Target, a nuclease associated modular domain-containing protein (possibly just one domain of it): MRVKIVKSPDRKKKFRAILEDGRTVDFGASGYSDYTKHKNPSRMRSYVLRHGGRVPKRTIAERDPERIHKMMLDVTSSDKEDWKKSGIDGAGFWSRWYLWGHPTFEGAKKIISKKFGLSFV

Starting antibody Fv, with VH and VL each numbered sequentially: VH: EVQLLESGGGLVQPGGSLRLSCAASGITFDSKYYTYWVRQAPGKGLEWIGSIEGLSGSSTYYADSAKGRFTISRDNSKNTLYLQMNSLRAEDTAVYYCARPLNSRVIGVSLWGQGTLVTVSS VL: DIQMTQSPSSLSASVGDRVTITCQASESVSIYGLAWYQQKPGKAPKLLIYRASTLQSGVPSRFSGSGSGTDFTLTISSLQPEDFATYYCQQRNVFDPPGLTFGGGTKVEIK

The two are predicted to dock like this:
Amino acid sequence: MRVKIVKSPDRKKKFRAILEDGRTVDFGASGYSDYTKHKNPSRMRSYVLRHGGRVPKRTIAERDPERIHKMMLDVTSSDKEDWKKSGIDGAGFWSRWYLWGHPTFEGAKKIISKKFGLSFV
Amino acid sequence: EVQLLESGGGLVQPGGSLRLSCAASGITFDSKYYTYWVRQAPGKGLEWIGSIEGLSGSSTYYADSAKGRFTISRDNSKNTLYLQMNSLRAEDTAVYYCARPLNSRVIGVSLWGQGTLVTVSS
Amino acid sequence: DIQMTQSPSSLSASVGDRVTITCQASESVSIYGLAWYQQKPGKAPKLLIYRASTLQSGVPSRFSGSGSGTDFTLTISSLQPEDFATYYCQQRNVFDPPGLTFGGGTKVEIK
Repeated sequence: MRVKIVKSPDRKKKFRAILEDGRTVDFGASGYSDYTKHKNPSRMRSYVLRHGGRVPKRTIAERDPERIHKMMLDVTSSDKEDWKKSGIDGAGFWSRWYLWGHPTFEGAKKIISKKFGLSFV
Repeated sequence: EVQLLESGGGLVQPGGSLRLSCAASGITFDSKYYTYWVRQAPGKGLEWIGSIEGLSGSSTYYADSAKGRFTISRDNSKNTLYLQMNSLRAEDTAVYYCARPLNSRVIGVSLWGQGTLVTVSS
Repeated sequence: DIQMTQSPSSLSASVGDRVTITCQASESVSIYGLAWYQQKPGKAPKLLIYRASTLQSGVPSRFSGSGSGTDFTLTISSLQPEDFATYYCQQRNVFDPPGLTFGGGTKVEIK
């Protein structure tokens, strides 16, 4: 399935995901930072924890930025949101992966494509 | 009951102006769906005229035949869409429909009004 | 701009006939933006098929849609008296600013 990301027409949201089947999802609260802005893996881990990510205990103490980033890519389950392919019509999925999956938008798109089989236009 | 109802059609001279209305009931234009104006000249096919974004209503899009002459606007308090037509020509003679999808899982244009006739003639 | 060429422009058929109508896009289009409509004189168009092949609720199963890329087909497996109408294909841009492009129409008449 193809998807396009545009600026959200809702002023309270950063982006809109447009799914090829006509579904749209507005996501990312305006006025808040995200991983693509601060590029800080420790803050990204804090986001993952705060949003209910099922993080293994051994990863919480990790201090190496590169290892934190890699470890958090494997956190695909949340007690609060649906971060799997079944959640692609929810704001939590797109915030988790597009805004908090990688320090660049292009890197986030590659992660989403590889993990969930979506194609960006 | 979900309905779109066009009004404001009539006879107008070339170079004149006319404003069409599309009143919605059972649904709102303040939604994620685009709403369309589509016209049909007598005995001819369907022609897209323009679109308006549902959520903000700030983005409008026009066919080349309408650019610079027609303006789509929306009044959310009246749940009404407008088509302002200026500098009318004989080739603008048509039935004008407003239309939109009913939900996000049906991307076809499933809800249509009955149409309103615009005749541009001396 | 994408253009939709619909064939034939008209046809005559008898009740019970299999009817096939084609629509060709000037470039590849998404099946998600491809729809078929029926229109009777003095009435608004009625959606028959969306997503190229998905039947709209309340539409009889004798209607079917197929195709991808540039070539799309509407088929009526056994024509009924109520199916004498004009049929339109329509392409919609799914991701770009939303425009609709209609085919020129196919009038289906009683033989």

The site comprised target strand residues V3, K4, R16, I18, L19, G22, R23, T24 and D26, and loop residues R2, P9, D10, E20, D21, D89 and V121. At the start, VH reached P9, D10, R16, D21 and T24, while VL covered the target's N-terminal residues, the stretch from I18 to D21, and V121. All structures and outcomes here were predicted by a model, and none was measured in an experiment.

## Variant 1: VH K32Y, VL F95Y

In the starting design, VH K32 hydrogen-bonded to the backbone of target T24, and VL F95 lay against target R2, V3, K4, I18, L19, E20 and V121. Changing both to tyrosine was predicted to weaken binding greatly, and the starting design was kept.

The complex could not be modelled reliably, so no new contacts could be read. An added hydroxyl may have been costly among the hydrophobic side chains around VL 95, though the lysine was lost at the same time.

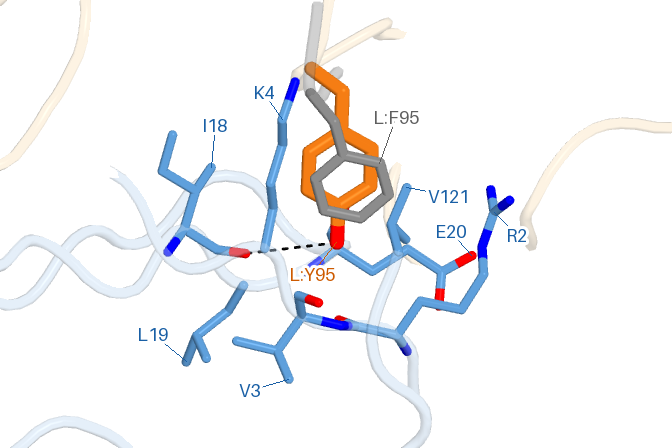
VL F95Y with target R2, V3, K4, I18, L19, E20 and V121, showing the old side chain in gray, the new one in orange and the target's residues in blue. Dashes in these pictures mark polar contacts in a single prediction; the text follows the consensus of the predictions, so the two can differ.

## Variant 2: VH S104Y, VH R105S

In CDR-H3, VH S104 only grazed target R23, and VH R105 had no stable partner. Predicted binding was essentially unchanged by the pair, so neither mutation was retained.

Neither new side chain settled against the target, although neighbouring VH V106 came to rest on target G22. This part of the loop probably contributed little at that stage.

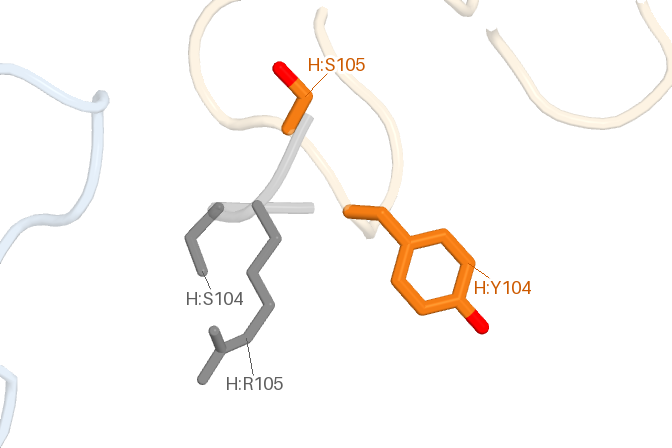
VH S104Y and R105S, with the old binder laid onto the new pose and no target residue near enough to draw.

## Variant 3: VH V106N, VH I107L

VH V106 made no lasting contact, while VH I107 rested on target D21. This variant was predicted to strengthen binding and became the best design so far.

VH L107 now sat on target G22, VH N106 brushed target D21, and VH R105 gained packing against target R23. Glycine leaves its backbone exposed, which may offer a hydrophobic side chain a better seat than a charged aspartate does. The gain could have come from either mutation.

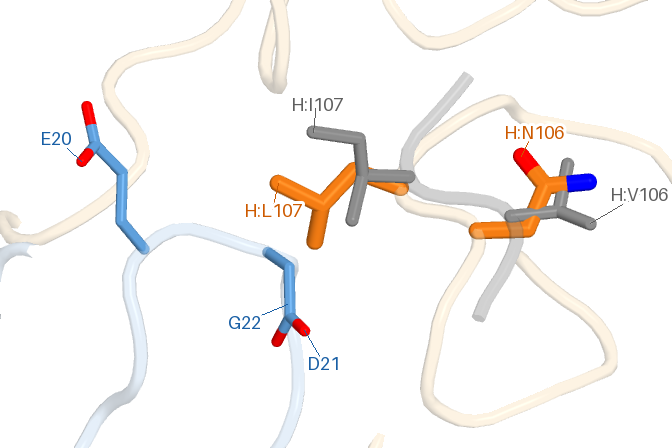
VH I107L and V106N beside target E20, D21 and G22.

## Variant 4: VH K32Y, VL V94Y

This variant replaced VH K32, the partner of the target T24 backbone, and VL V94, which leaned on target E20. The model predicted about the same binding as for the best design so far, which stayed in place.

VH Y32 only skimmed target R16, T24 and D26. VL Y94 covered target D21 and G22, and VL F95 picked up target L19. However, VL S30 lost its hydrogen bond to target E20, and VH R105 drew away from target R23, so gains and losses may have cancelled. The tolerance of VH K32Y here made VL F95Y the likelier cause of the drop in variant 1.

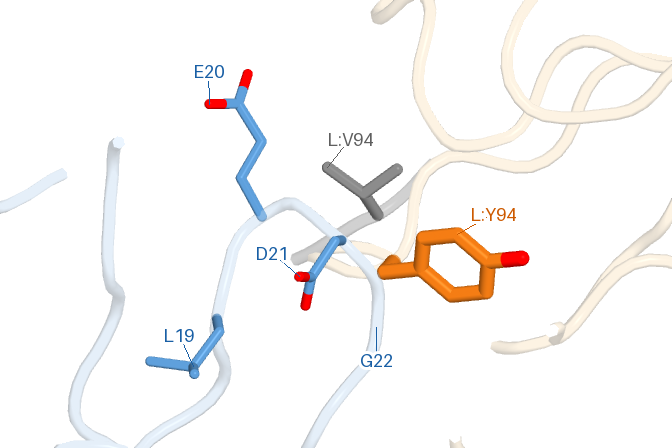
VL V94Y with target L19, E20, D21 and G22.

## Variant 5: VH K32N, VL F95L

VH K32 still bonded to the target T24 backbone, and VL F95 was nestled among target R2, V3, K4, I18, E20 and V121. The two mutations were predicted to weaken binding sharply and were discarded.

VH N32 made only glancing contact with target R16 and T24. VL L95 kept target R2, I18, E20 and V121 and formed a backbone hydrogen bond to K4, but no longer packed against V3 or K4. Leucine preserves hydrophobicity but lacks the broad, flat ring, so it plausibly filled the patch less well. A share for VH K32N could not be excluded.

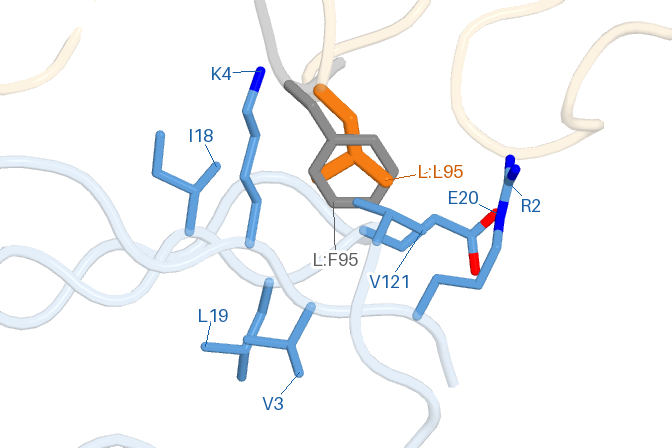
VL F95L among target R2, V3, K4, I18, L19, E20 and V121.

## Variant 6: VH S56Y, VH S104N

In the best design so far, VH S56 touched target P9, and VH S104 shared a backbone-to-backbone hydrogen bond with target R23. Replacing both made no appreciable difference to predicted binding, and the serines were kept.

VH Y56 spread across target P9 and D10, whereas VH N104 lost the hydrogen bond and lay only loosely by target D21, G22 and R23. Aromatic rings pack well on proline, so a gain in one loop may have offset a loss in the other.

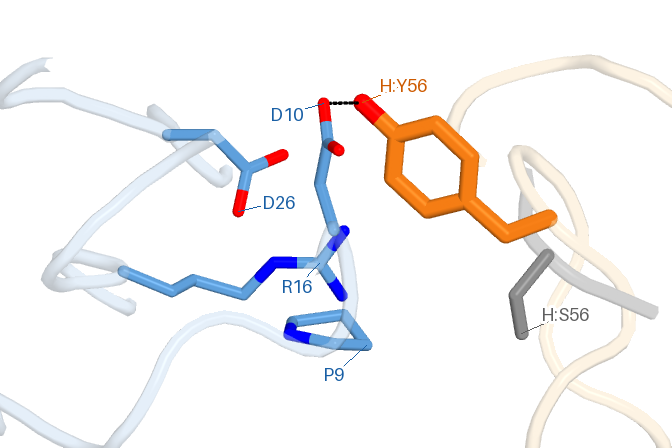
VH S56Y near target P9, D10, R16 and D26, with the old binder laid onto the new pose.

## Variant 7: VL Y32D, VL F95Q

VL Y32 lay across target E20 and D21, and VL F95 occupied the patch around target V3, I18 and V121. Predicted binding was far weaker with these two mutations, and neither was carried forward.

The model found no dependable arrangement of the complex. Either change offered a plausible cause: aspartate would bring a negative charge to two acidic target residues, and glutamine would put a polar amide against hydrophobic ones.

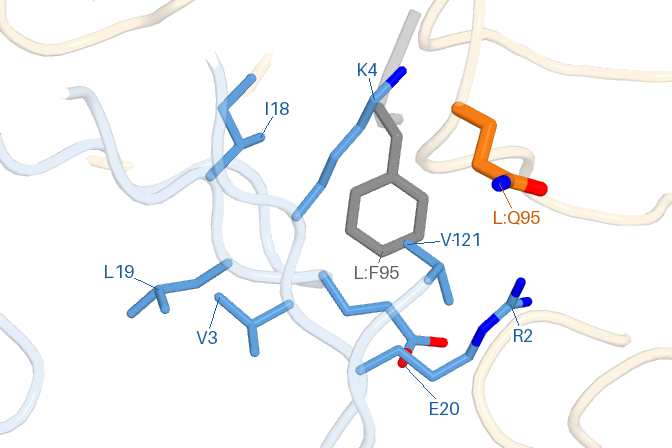
VL F95Q with target R2, V3, K4, I18, L19, E20 and V121.

## Variant 8: VL V29I, VL R51S

VL V29 in CDR-L1 had no steady hold on the target, and VL R51 in CDR-L2 just reached target D21. Together the mutations were predicted to strengthen binding, and both joined the best design so far.

Neither new residue made a stable target contact, so the contacts did not explain the gain. The larger isoleucine might have supported the loop carrying VL S30 and Y32.

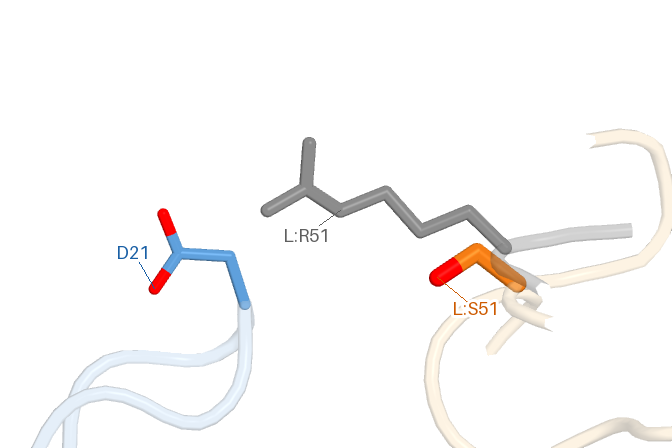
VL R51S near target D21.

## Variant 9: VL S30N, VL V94R

Both original residues met target E20, VL S30 through a hydrogen bond and VL V94 through packing. A large weakening of binding was predicted, leaving the best design so far unchanged.

No trustworthy structure emerged, even though arginine might seem a natural partner for glutamate. Size alone was an unlikely cause at VL 94, since tyrosine had fitted in variant 4. A charge may have been hard to accommodate there, or asparagine at VL 30 may have disturbed the fit around target E20.

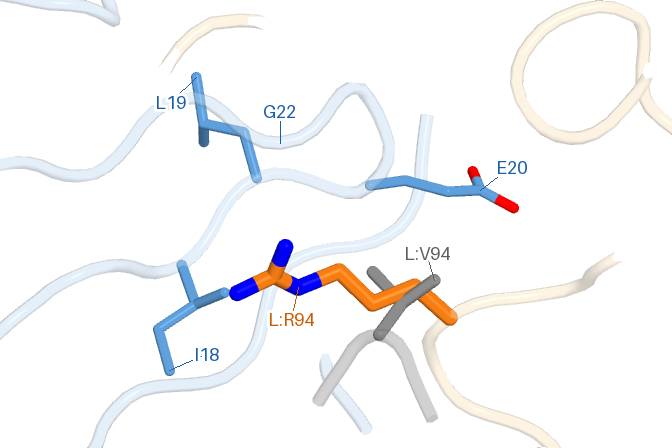
VL V94R with target I18, L19, E20 and G22.

## Variant 10: VH G57P, VH N103S

Neither VH G57 in CDR-H2 nor VH N103 in CDR-H3 touched the target consistently. The model predicted stronger binding for the variant, which became the best design so far.

The new residues also stayed off the target, and VH R105 even lost a salt bridge to target D89, so the contacts gave no reason for the improvement. Proline restricts the backbone and may have steadied the loop bearing VH E53, L55 and S56, but it was not tested alone.

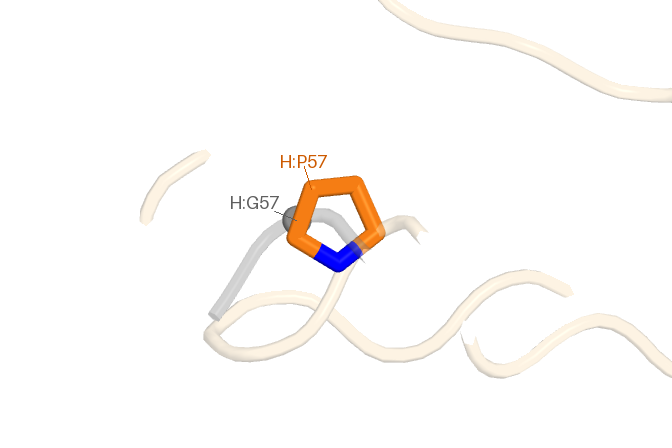
VH G57P, with no target residue close enough to be drawn.

## Variant 11: VH D30Y, VL G99E

VH D30 in CDR-H1 and VL G99 in CDR-L3 both lacked a steady target partner. These mutations were predicted to strengthen binding and were carried forward.

Neither VH Y30 nor VL E99 formed a lasting target contact. Any benefit was presumably indirect, perhaps through the shape of the loops holding VH K32 and VL F95.

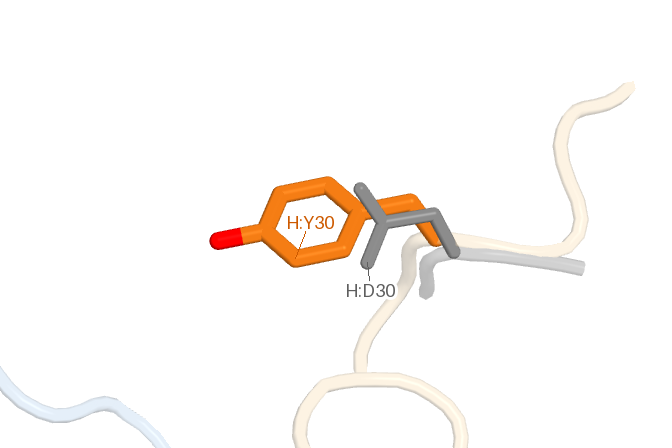
VH D30Y, with no target residue within drawing range.

## Variant 12: VH E53D, VL D96Y

VH E53 packed against target P9 and formed a salt bridge with target R16, while VL D96 formed one with target K4. The pair was predicted to weaken binding and was set aside.

VH D53 kept the bridge but lost P9, and VL Y96 found no stable partner. VH L55 came off target P9 and D10, and VH K32 lost its bond to target T24. New hydrogen bonds from VH Y34 to target R16 and from VH S56 to the target P9 backbone apparently did not compensate. The shorter acid may have shifted VH, while tyrosine could not replace the charge pairing at target K4.

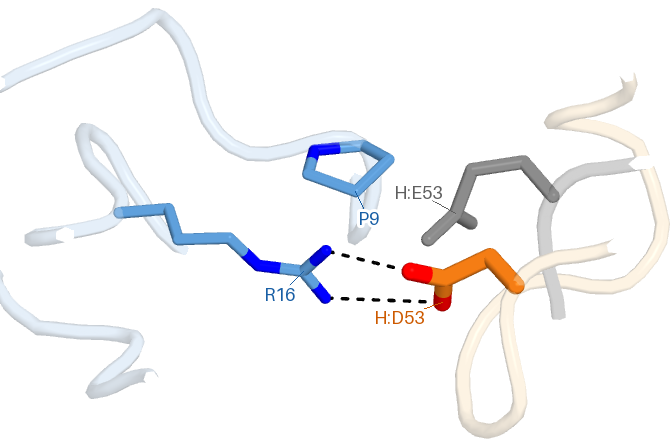
VH E53D with target P9 and R16.

## Variant 13: VH L55I, VH S104Y

VH L55 covered target P9 and D10, and VH S104 lay against target R23, sharing a backbone hydrogen bond with it. Binding was predicted to weaken substantially, so the best design so far stood.

VH I55 left P9 and D10 and merely brushed target R16. VH Y104 still packed on R23 and gained a hydrogen bond to target D89, but lost the backbone bond. Because VH S104Y had been tolerated in variant 2, albeit in an earlier design, L55I was the likelier cause. Isoleucine branches closer to the backbone than leucine and may not have reached the same surface.

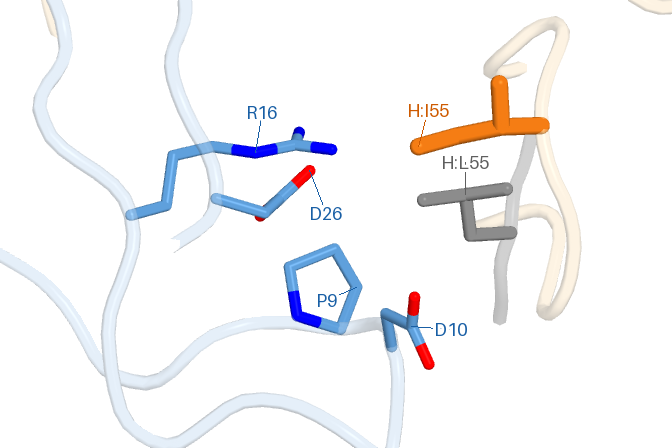
VH L55I with target P9, D10, R16 and D26.

## Variant 14: VH E53Y, VH L55Y

VH E53 and L55 both rested on target P9, with E53 also pairing with target R16 and L55 touching target D10. Two tyrosines here were predicted to weaken binding severely and were not adopted.

VH Y53 stayed on P9 but replaced the salt bridge with a hydrogen bond, and VH Y55 only grazed P9 and R16. VH S56 also lost target P9, and VH K32 lost its bond to target T24. Two bulky rings probably fitted poorly here, and the charge that complemented R16 was gone.

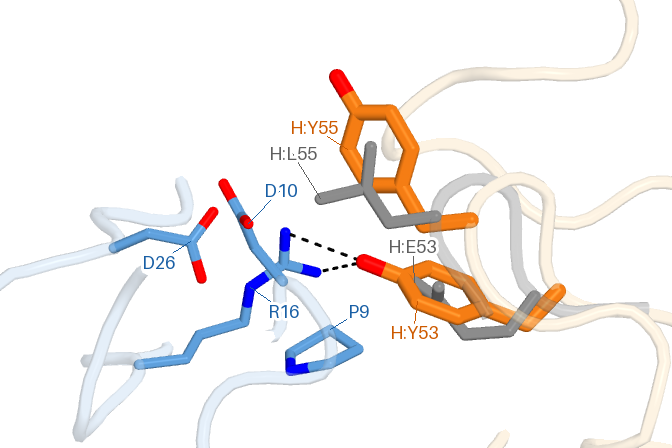
VH L55Y and E53Y with target P9, D10, R16 and D26.

## Variant 15: VH L55T, VH L107N

The two leucines packed on separate parts of the target, VH L55 on P9 and D10 and VH L107 on G22. Exchanging them for polar residues gave much weaker predicted binding, and both leucines were kept.

VH T55 made only faint contact with target R16, and VH N107 traded its packing for a hydrogen bond to the target D21 backbone. VH P57 moved onto target P9, but VH E53 and S56 left it, and VH K32 lost its bond to target T24. Either mutation could have contributed, though threonine, like isoleucine and tyrosine, seemed unable to reproduce the fit of VH L55.

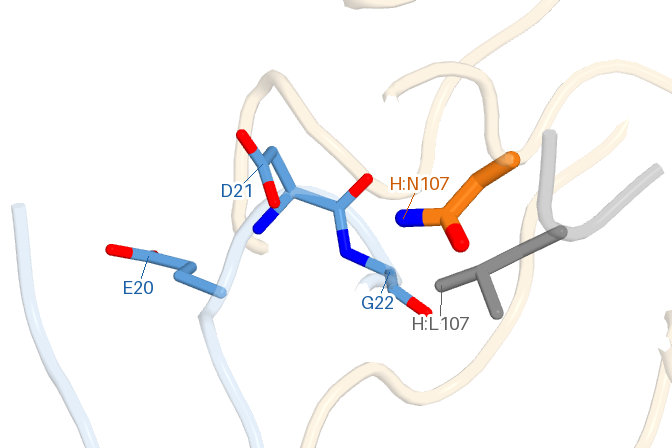
VH L107N with target E20, D21 and G22.

## The final design

The best design overall was variant 11: VH: EVQLLESGGGLVQPGGSLRLSCAASGITFYSKYYTYWVRQAPGKGLEWIGSIEGLSPSSTYYADSAKGRFTISRDNSKNTLYLQMNSLRAEDTAVYYCARPLSSRNLGVSLWGQGTLVTVSS VL: DIQMTQSPSSLSASVGDRVTITCQASESISIYGLAWYQQKPGKAPKLLIYSASTLQSGVPSRFSGSGSGTDFTLTISSLQPEDFATYYCQQRNVFDPPELTFGGGTKVEIK

It carried VH D30Y, G57P, N103S, V106N and I107L, and VL V29I, R51S and G99E. Its interface was modelled with confidence, and it was predicted to bind far more strongly than the starting design.

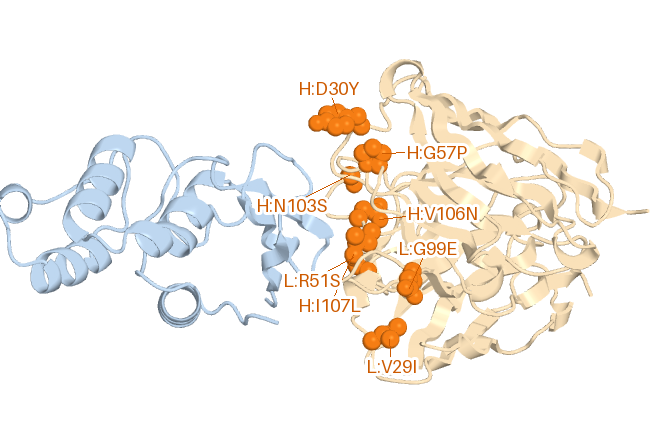
The whole final complex, with the target in pale blue, the binder in pale orange and the side chains that differ from the start as orange spheres.

## What the target wants from a binder

The predictions favored phenylalanine at VL 95, against target V3, I18 and V121, and leucine at VH 55, over target P9 and D10. Every variant that replaced either, even conservatively, was predicted to bind far more weakly, although each also carried a second mutation.

Around these positions, the favored design paired acids with the target's basic residues: VH E53 with R16 and VL D96 with K4. The target's E20 to R23 stretch took a hydrogen bond from VL S30, packing from VL Y32, VL V94 and VH L107, a backbone bond from VH S104, and a salt bridge from VH R105 to D21. VH K32 bonded to the target T24 backbone but appeared replaceable by tyrosine.

The predictions argued against shortening or neutralising the two acids, and against exchanging well-fitted packing residues for polar or charged ones. They favored keeping those contacts and varying nearby loop positions that make little or no contact with the target, where most of the retained mutations lay.